A loop tryptophan, set among lysines and arginines, is the landmark of this site on phosphohistidine phosphatase. The binder is a 77-residue minibinder with three helices. All structures and effects on binding here come from computation, not experiment.

Target sequence: MKRLILVRHGKSSWNNNLPDHKRPLKKRAYNDAKIVINAFKHFYESGASFRTSYAVRAHETAKLFKEALNVPEQDFKVLEELYTFNQNDLLSVIKSSSDKIGKLIVFGHNPAMTILVNSLGDKKIENLPTTGLCVIDFEEDSWEDLRNGKTILTLFPKNLR

Starting binder: MSSRRLTPEEKEELRERFTMLERIFRHQIEEEEEDADEATVEIIRQMLRRLRDYEENYDDDDLESYERFFNEITPFF

Folding the sequences together gives this model.
């Protein structure tokens, strides 16, 4: 049994003349995070391992979740390898996770996020929006062996406003 | 990266990938239009046009060319 939670970073600014990895969150991203987190709290069980891309927008989104859900520092890690837009790279990072981890939450980027939701879960989505969250449960006991998961929850800010 | 000719299966997989990327860009345009950020919307529309132009010409047998193009547009997701 493994639980994968995929979260796309919050809505970000594009007009700051900054390198991509330094693009900051917009004000809307903080409001969307609050809405999504409040809905997710009813589902969330403690003990999830948090992993985030180092891009500012993903790291800041992950910190909003970490603080609101009281995630211990030892369960929260920034991974350079999660700064990827490619679904195969993202999947490789997920599959390399320790099997001691039963619940994994990953903060990252499209199109990799949308593609993985569709390839790993049993419900198809057209797009994982900014601050969108998807929970996929797997019967496998190893992250390396993930296949044909069940999508049990989607939380999209637009649907919760 | 490979500079070999793509198989028919690889060409079809790329076509499906292009269709999915176009759909994702359209949803992103809708999201930005909700915020009335016209400058950002125009940037994404330009990337959508670039995606469509590349798709029309991707029968180029250079997988390295595809990966280079993909890396150029993905920061706009």
């Amino acid at each position: 049994m493994k639980r994968l939670i995929l979260v796309r970073h919050g809505k970000s600014s594009w007009n700051n003349n900054l390198p991509d990895h330094k693009r900051p969150l917009k004000k809307r991203a903080y409001n969307d995070a609050k809405i999504v987190i409040n809905a997710f709290k009813h589902f969330y069980e403690s003990g999830a391992s948090f992993r985030t891309s180092y891009a500012v927008r993903a790291h800041e989104t992950a910190k909003l979740f970490k603080e609101a859900l009281n995630v211990p520092e030892q369960d929260f890690k920034v991974l350079e390898e999660l700064y990827t837009f490619n679904q195969n790279d993202l999947l490789s990072v997920i599959k390399s996770s320790s099997d001691k981890i039963g619940k994994l939450i990953v903060f990252g980027h499209n199109p990799a996020m949308t593609i993985l939701v569709n390839s790993l879960g049993d419900k198809k989505i057209e797009n994982l929006p900014t601050t969108g969250l998807c929970v996929i449960d797997f019967e496998e006991d190893s992250w390396e062996d993930l296949r044909n998961g069940k999508t049990i929850l989607t939380l999209f800010p637009k649907n919760l406003r | 990266m490979s500079s070999r000719r793509l198989t028919p299966e690889e060409k079809e997989e790329l076509r499906e990938r292009f269709t999915m990327l176009e759909r994702i860009f359209r949803h992103q345009i809708e999201e930005e239009e909700e915020d009335a950020d016209e400058a950002t919307v125009e940037i994404i529309r330009q990337m959508l046009r670039r995606l469509r132009d590349y798709e029309e010409n991707y029968d180029d047998d250079d997988l390295e060319s595809y990966e280079r193009f993909f890396n150029e547009i993905t920061p706009f997701f």

At the start, binder M20, L21 and I24 in helix 1 cover target P111, T114 and I115. Binder E32, E34, D35 and D37 pair with basic target residues, including K11, K26 and R28. Helix 2 lies against target W14, and helix 3 reaches target F85 and P111. Each variant is built on, and compared with, the incumbent, meaning the best design so far.

Adding H27N to the binder is predicted to make binding weaker. H27, in helix 1, hydrogen-bonds to target E126 and rests against both E126 and N127. With asparagine there, the binder cannot be placed reliably, perhaps because the shorter side chain lacks the ring's reach and surface. H27 stays.

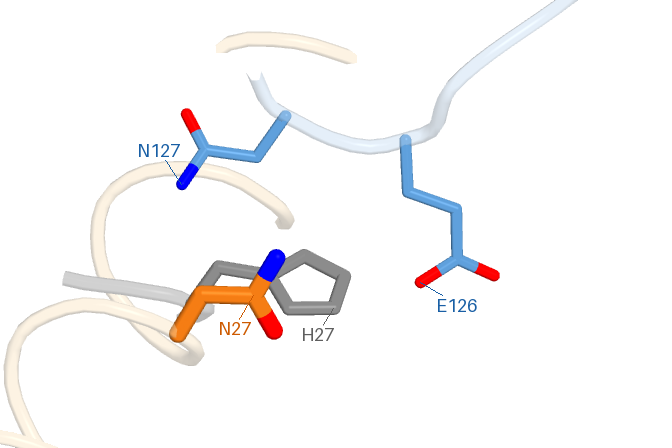
H27N beside target E126 and N127, with the old side chain in gray, the new one in orange and target residues in blue. Each close-up shows one of several predicted models, with close polar atoms joined by dashes; the discussion ignores those that don't recur across predictions.

Once E38P is in place, the binder is expected to bind about as before. Neither glutamate nor proline at this helix 2 position keeps contact with the target. Neighbouring binder D37 loses its salt bridge to target K26, apparently at little cost. The mutation is not kept.

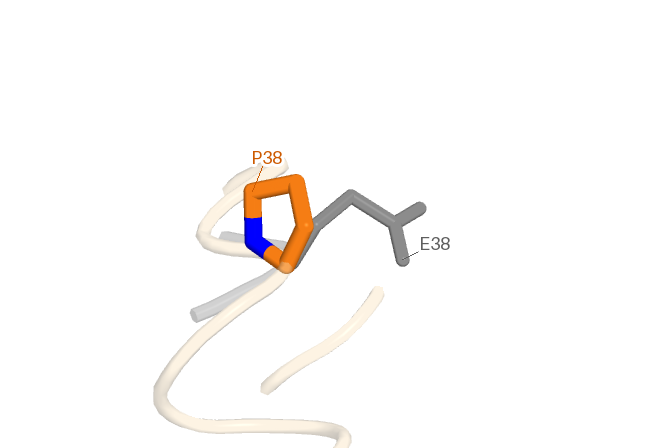
E38P, with no target residue close enough to draw.

Our read on H27Y/Q28F/E34Y: probably a large loss in predicted affinity. These helix 1 mutations replace the hydrogen-bond partner of target E126, a glutamine grazing target R8 and W14, and the glutamate paired with target R28 and K158. No dependable complex emerges. Aromatic bulk may suit this polar surface poorly, though no single mutation can be blamed.

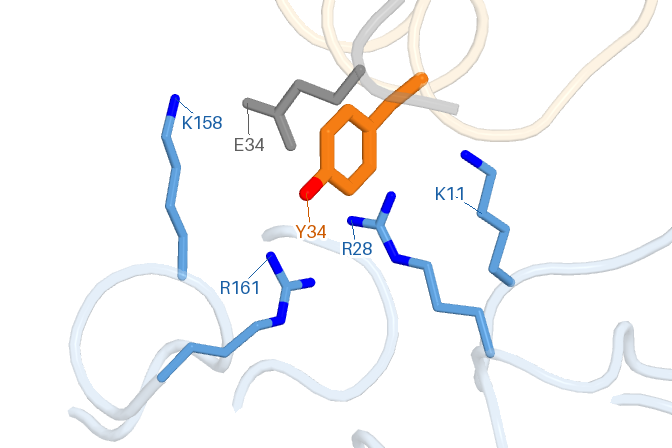
E34Y, laid onto the earlier pose, near target K11, R28, K158 and R161.

Predicted affinity after I24Y/T40V/T74Y: greatly reduced. In the incumbent, I24 sits against target P111 and T114, T40 against target W14, and T74 against target F85 and P111. The variant has no settled binding mode. The tyrosines may crowd the area around P111, but their effects cannot be separated from the valine's.

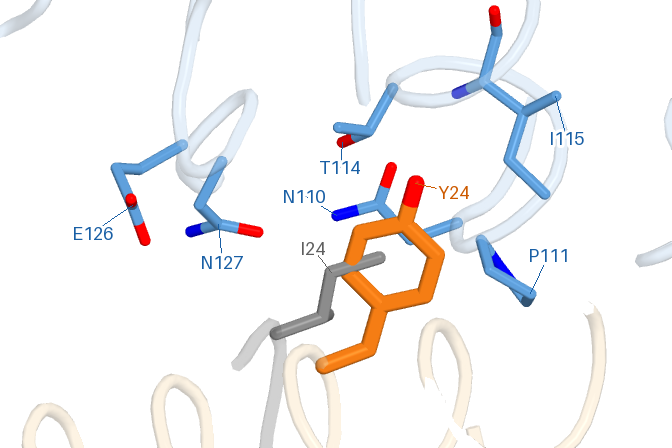
I24Y among target N110, P111, T114, I115, E126 and N127.

The L14I/M20R/I73V variant is dropped, as it is modelled to bind far worse. Of the replaced residues, only M20 steadily touches the target, at I115. A charged arginine against that hydrophobic side chain is a plausible cause, although the variant's placement is uncertain and the other mutations could disturb the binder's fold.

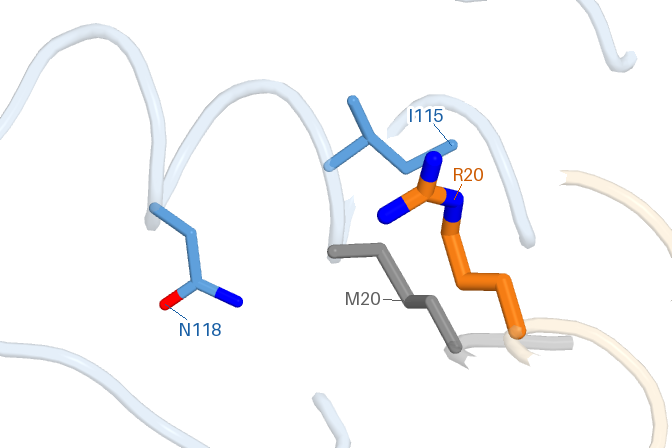
M20R beside target I115 and N118.

Adding R17E/T74R/P75R should leave predicted binding about the same. Binder position 17 gives up a faint contact with target Q87 and I115. In helix 3, R74 keeps target F85 but loses P111, while R75 makes a backbone hydrogen bond with target R23. Binder F77 gains a backbone hydrogen bond with target H9 and contact with F85. The changes seem to cancel, and the incumbent stands.

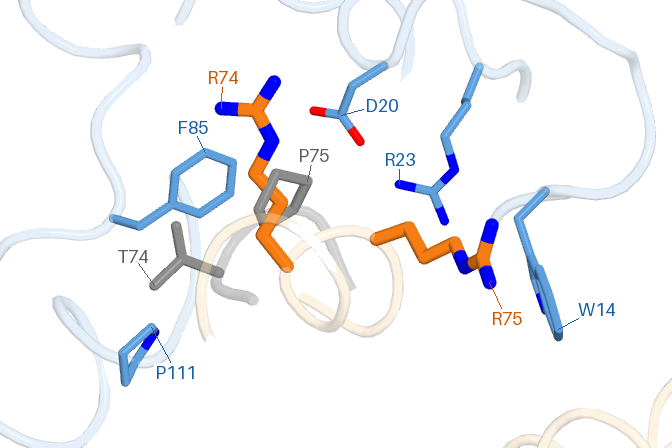
T74R and P75R with target W14, D20, R23, F85 and P111.

Once H27N/I44L/R50I is introduced, the binder is predicted to bind much more loosely. The variant alters the partners of target E126 (H27) and W14 (I44), along with R50, which has no lasting contact, and it yields no trustworthy pose. H27N alone costs less, so the helix 2 mutations probably add to the damage.

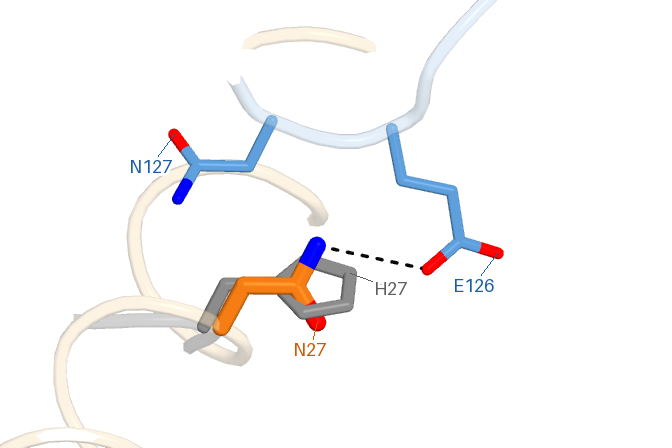
H27N, as part of the triple mutation, near target E126 and N127.

Our read on M20Q/I43V/N57L: probably a gain in predicted affinity. Where methionine lay against target I115, Q20 only brushes I115 and N118. Positions 43 and 57 in helix 2 have no steady contact before or after. In helix 3, N71 gains a hydrogen bond to target N86, while F70 leaves target P111 and T74 leaves target F85. The binder may be seated a little differently, and no mutation can take sole credit. This variant becomes the incumbent.

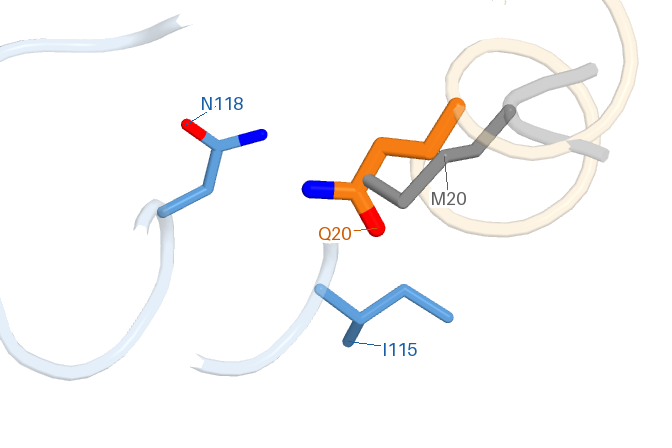
M20Q beside target I115 and N118.

Computed affinity after Y54F: reduced. This helix 2 position stays off the target with or without its hydroxyl. Elsewhere, the bond from binder N71 to target N86 disappears, and binder R23 leaves target E126. Binder T74 shifts from target P111 to F85, binder F70 regains P111, and binder F77 gains a backbone hydrogen bond with target R8. The effect looks indirect, and Y54 stays.

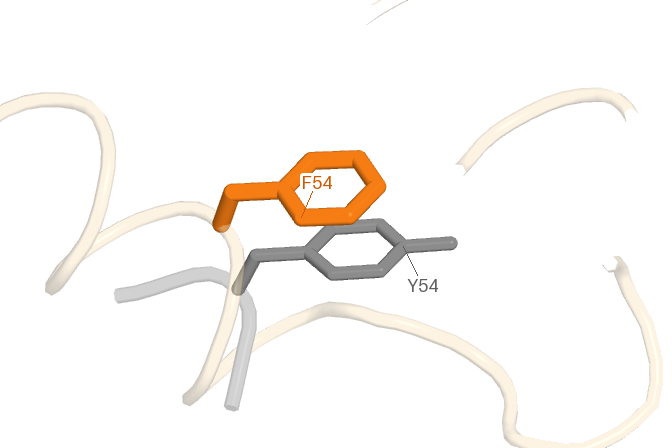
Y54F, with no target residue within drawing range.

The D35I variant is dropped, with far worse binding predicted. D35, in the loop after helix 1, lies against target K11 and forms salt bridges with K11 and K26. Isoleucine cannot pair with either lysine, which may explain why no reliable complex forms.

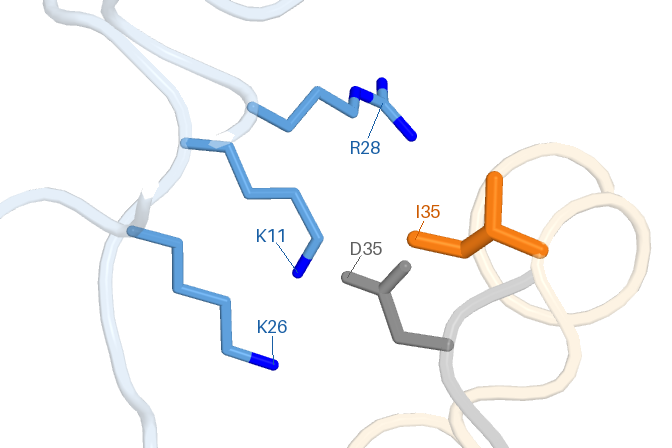
D35I near target K11, K26 and R28.

Adding Q28Y is expected to make binding much weaker. In the incumbent, Q28 hydrogen-bonds to target R8. With tyrosine the binder finds no convincing position, suggesting that a rigid ring does not fit where the slim amide does. Q28 stays.

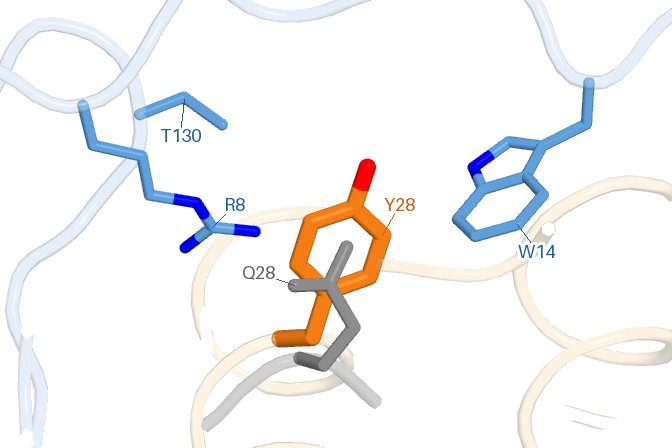
Q28Y among target R8, W14 and T130.

Once D35Y is made, the modelled binder holds the target far more loosely. The carboxylate serving target K11 and K26 is again removed, and the pose is again uncertain. Since branched and aromatic replacements both fare badly, this position likely needs aspartate's charge, its small size, or both.

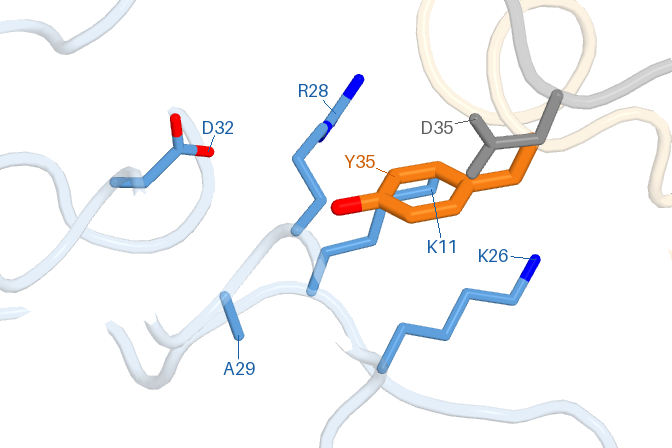
D35Y, laid onto the earlier pose, near target K11, K26, R28, A29 and D32.

Our read on Q20L: probably a loss in predicted affinity. Leucine restores close contact with target I115. Binder R23 gains a hydrogen bond to the backbone of target E126, and binder E32 a salt bridge to target K26. In helix 3, however, N71 loses target N86, P75 loses target F85, and T74 trades target P111 for F85. Better local packing apparently does not offset these shifts, and Q20 stays.

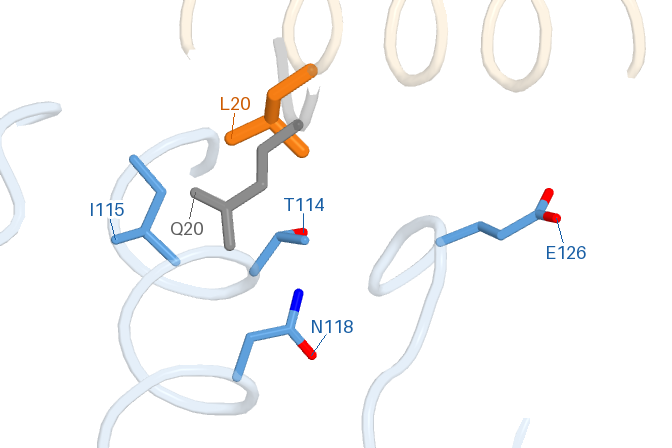
Q20L with target T114, I115, N118 and E126.

Predicted affinity after T40G: improved. Threonine in helix 2 rests on target W14, whereas glycine hardly reaches it, and binder I44 now meets the ring. Binder R17 gains contact with target I115 and binder D37 a salt bridge to target K11, while binder E31 loses its backbone hydrogen bond with K11. Removing the side chain may let the helix settle better against the tryptophan. T40G is carried forward.

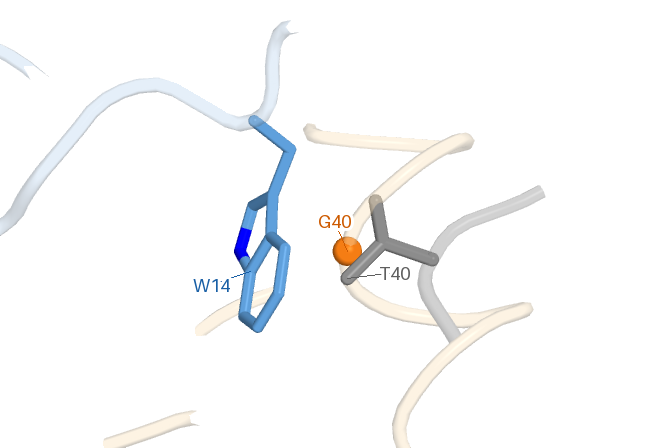
T40G beside target W14.

The S3N/R5D/F25V variant is a keeper, predicted to bind better. Positions 3 and 5 in the N-terminal loop and 25 in helix 1 make no steady target contact in either form. Elsewhere, binder Q20 gains a hydrogen bond to target N118, and binder E31 and D35 gain backbone hydrogen bonds with target K11 and K26, respectively. Binder R17 leaves target I115, and binder E32 and E34 lose salt bridges to target K11 and K158. The contacts do not reveal which mutation helps.

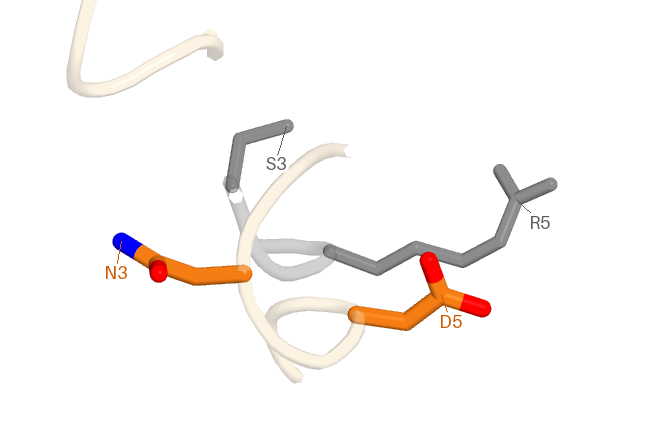
S3N and R5D, with the old binder laid onto the new pose and no target residue near enough to draw.

Adding R17Q/V43I/L63E is predicted to make binding weaker. V43 by now touches target W14, as does its isoleucine replacement, while positions 17 and 63 remain without steady contact. Binder A39 loses target N15, and binder E34 regains its salt bridge to target K158. Extra bulk at 43 might lift helix 2, but this variant does not isolate it. The incumbent stands.

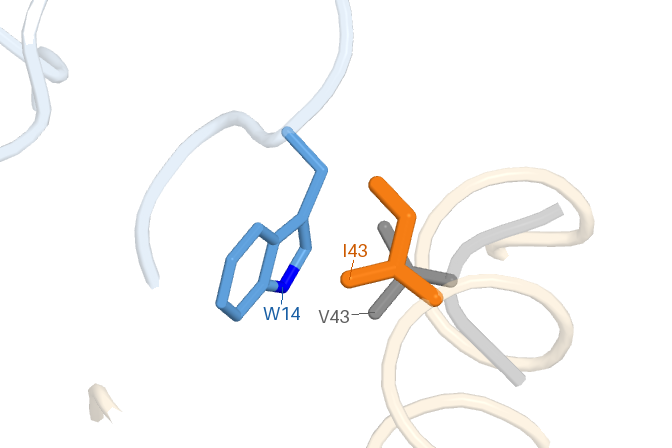
V43I beside target W14.

The best design overall carries S3N/R5D/M20Q/F25V/T40G/I43V/N57L. It is predicted to bind far better than the start, with a confidently modelled interface.

Final binder: MSNRDLTPEEKEELRERFTQLERIVRHQIEEEEEDADEAGVEVIRQMLRRLRDYEELYDDDDLESYERFFNEITPFF

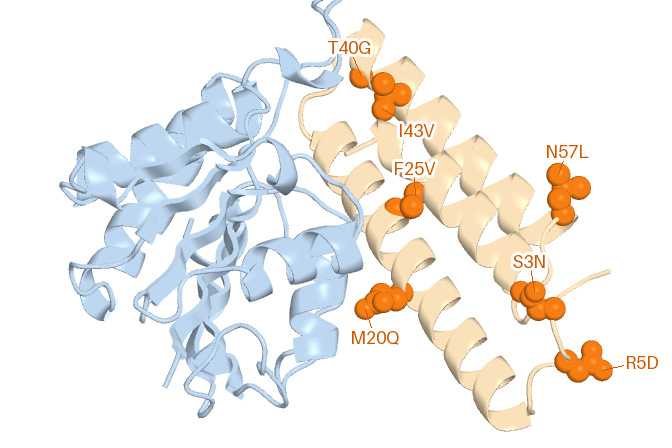
The final complex, with the target in pale blue, the binder in pale orange and side chains that differ from the start as orange spheres.

The predictions favor acidic side chains facing the target's basic patch: binder D35 for target K11 and K26, binder E31 for target R8, and binder E34 for target R28. Of these, only D35 is tested alone. They also favor glutamine at binder position 28 for target R8, histidine at 27 for target E126 and N127, and glutamine over leucine at 20, beside target I115 and N118.

Hydrophobic binder residues L21, I24, F70 and F77 cover target P111, with the phenylalanines also reaching F85. Around target W14, small side chains appear to serve best, with glycine at binder position 40 flanked by A39 and V43. The changes to avoid are bulky uncharged residues at binder position 35, tyrosine at 28, asparagine at 27, and loss of the Y54 hydroxyl, even though that residue makes no steady contact with the target.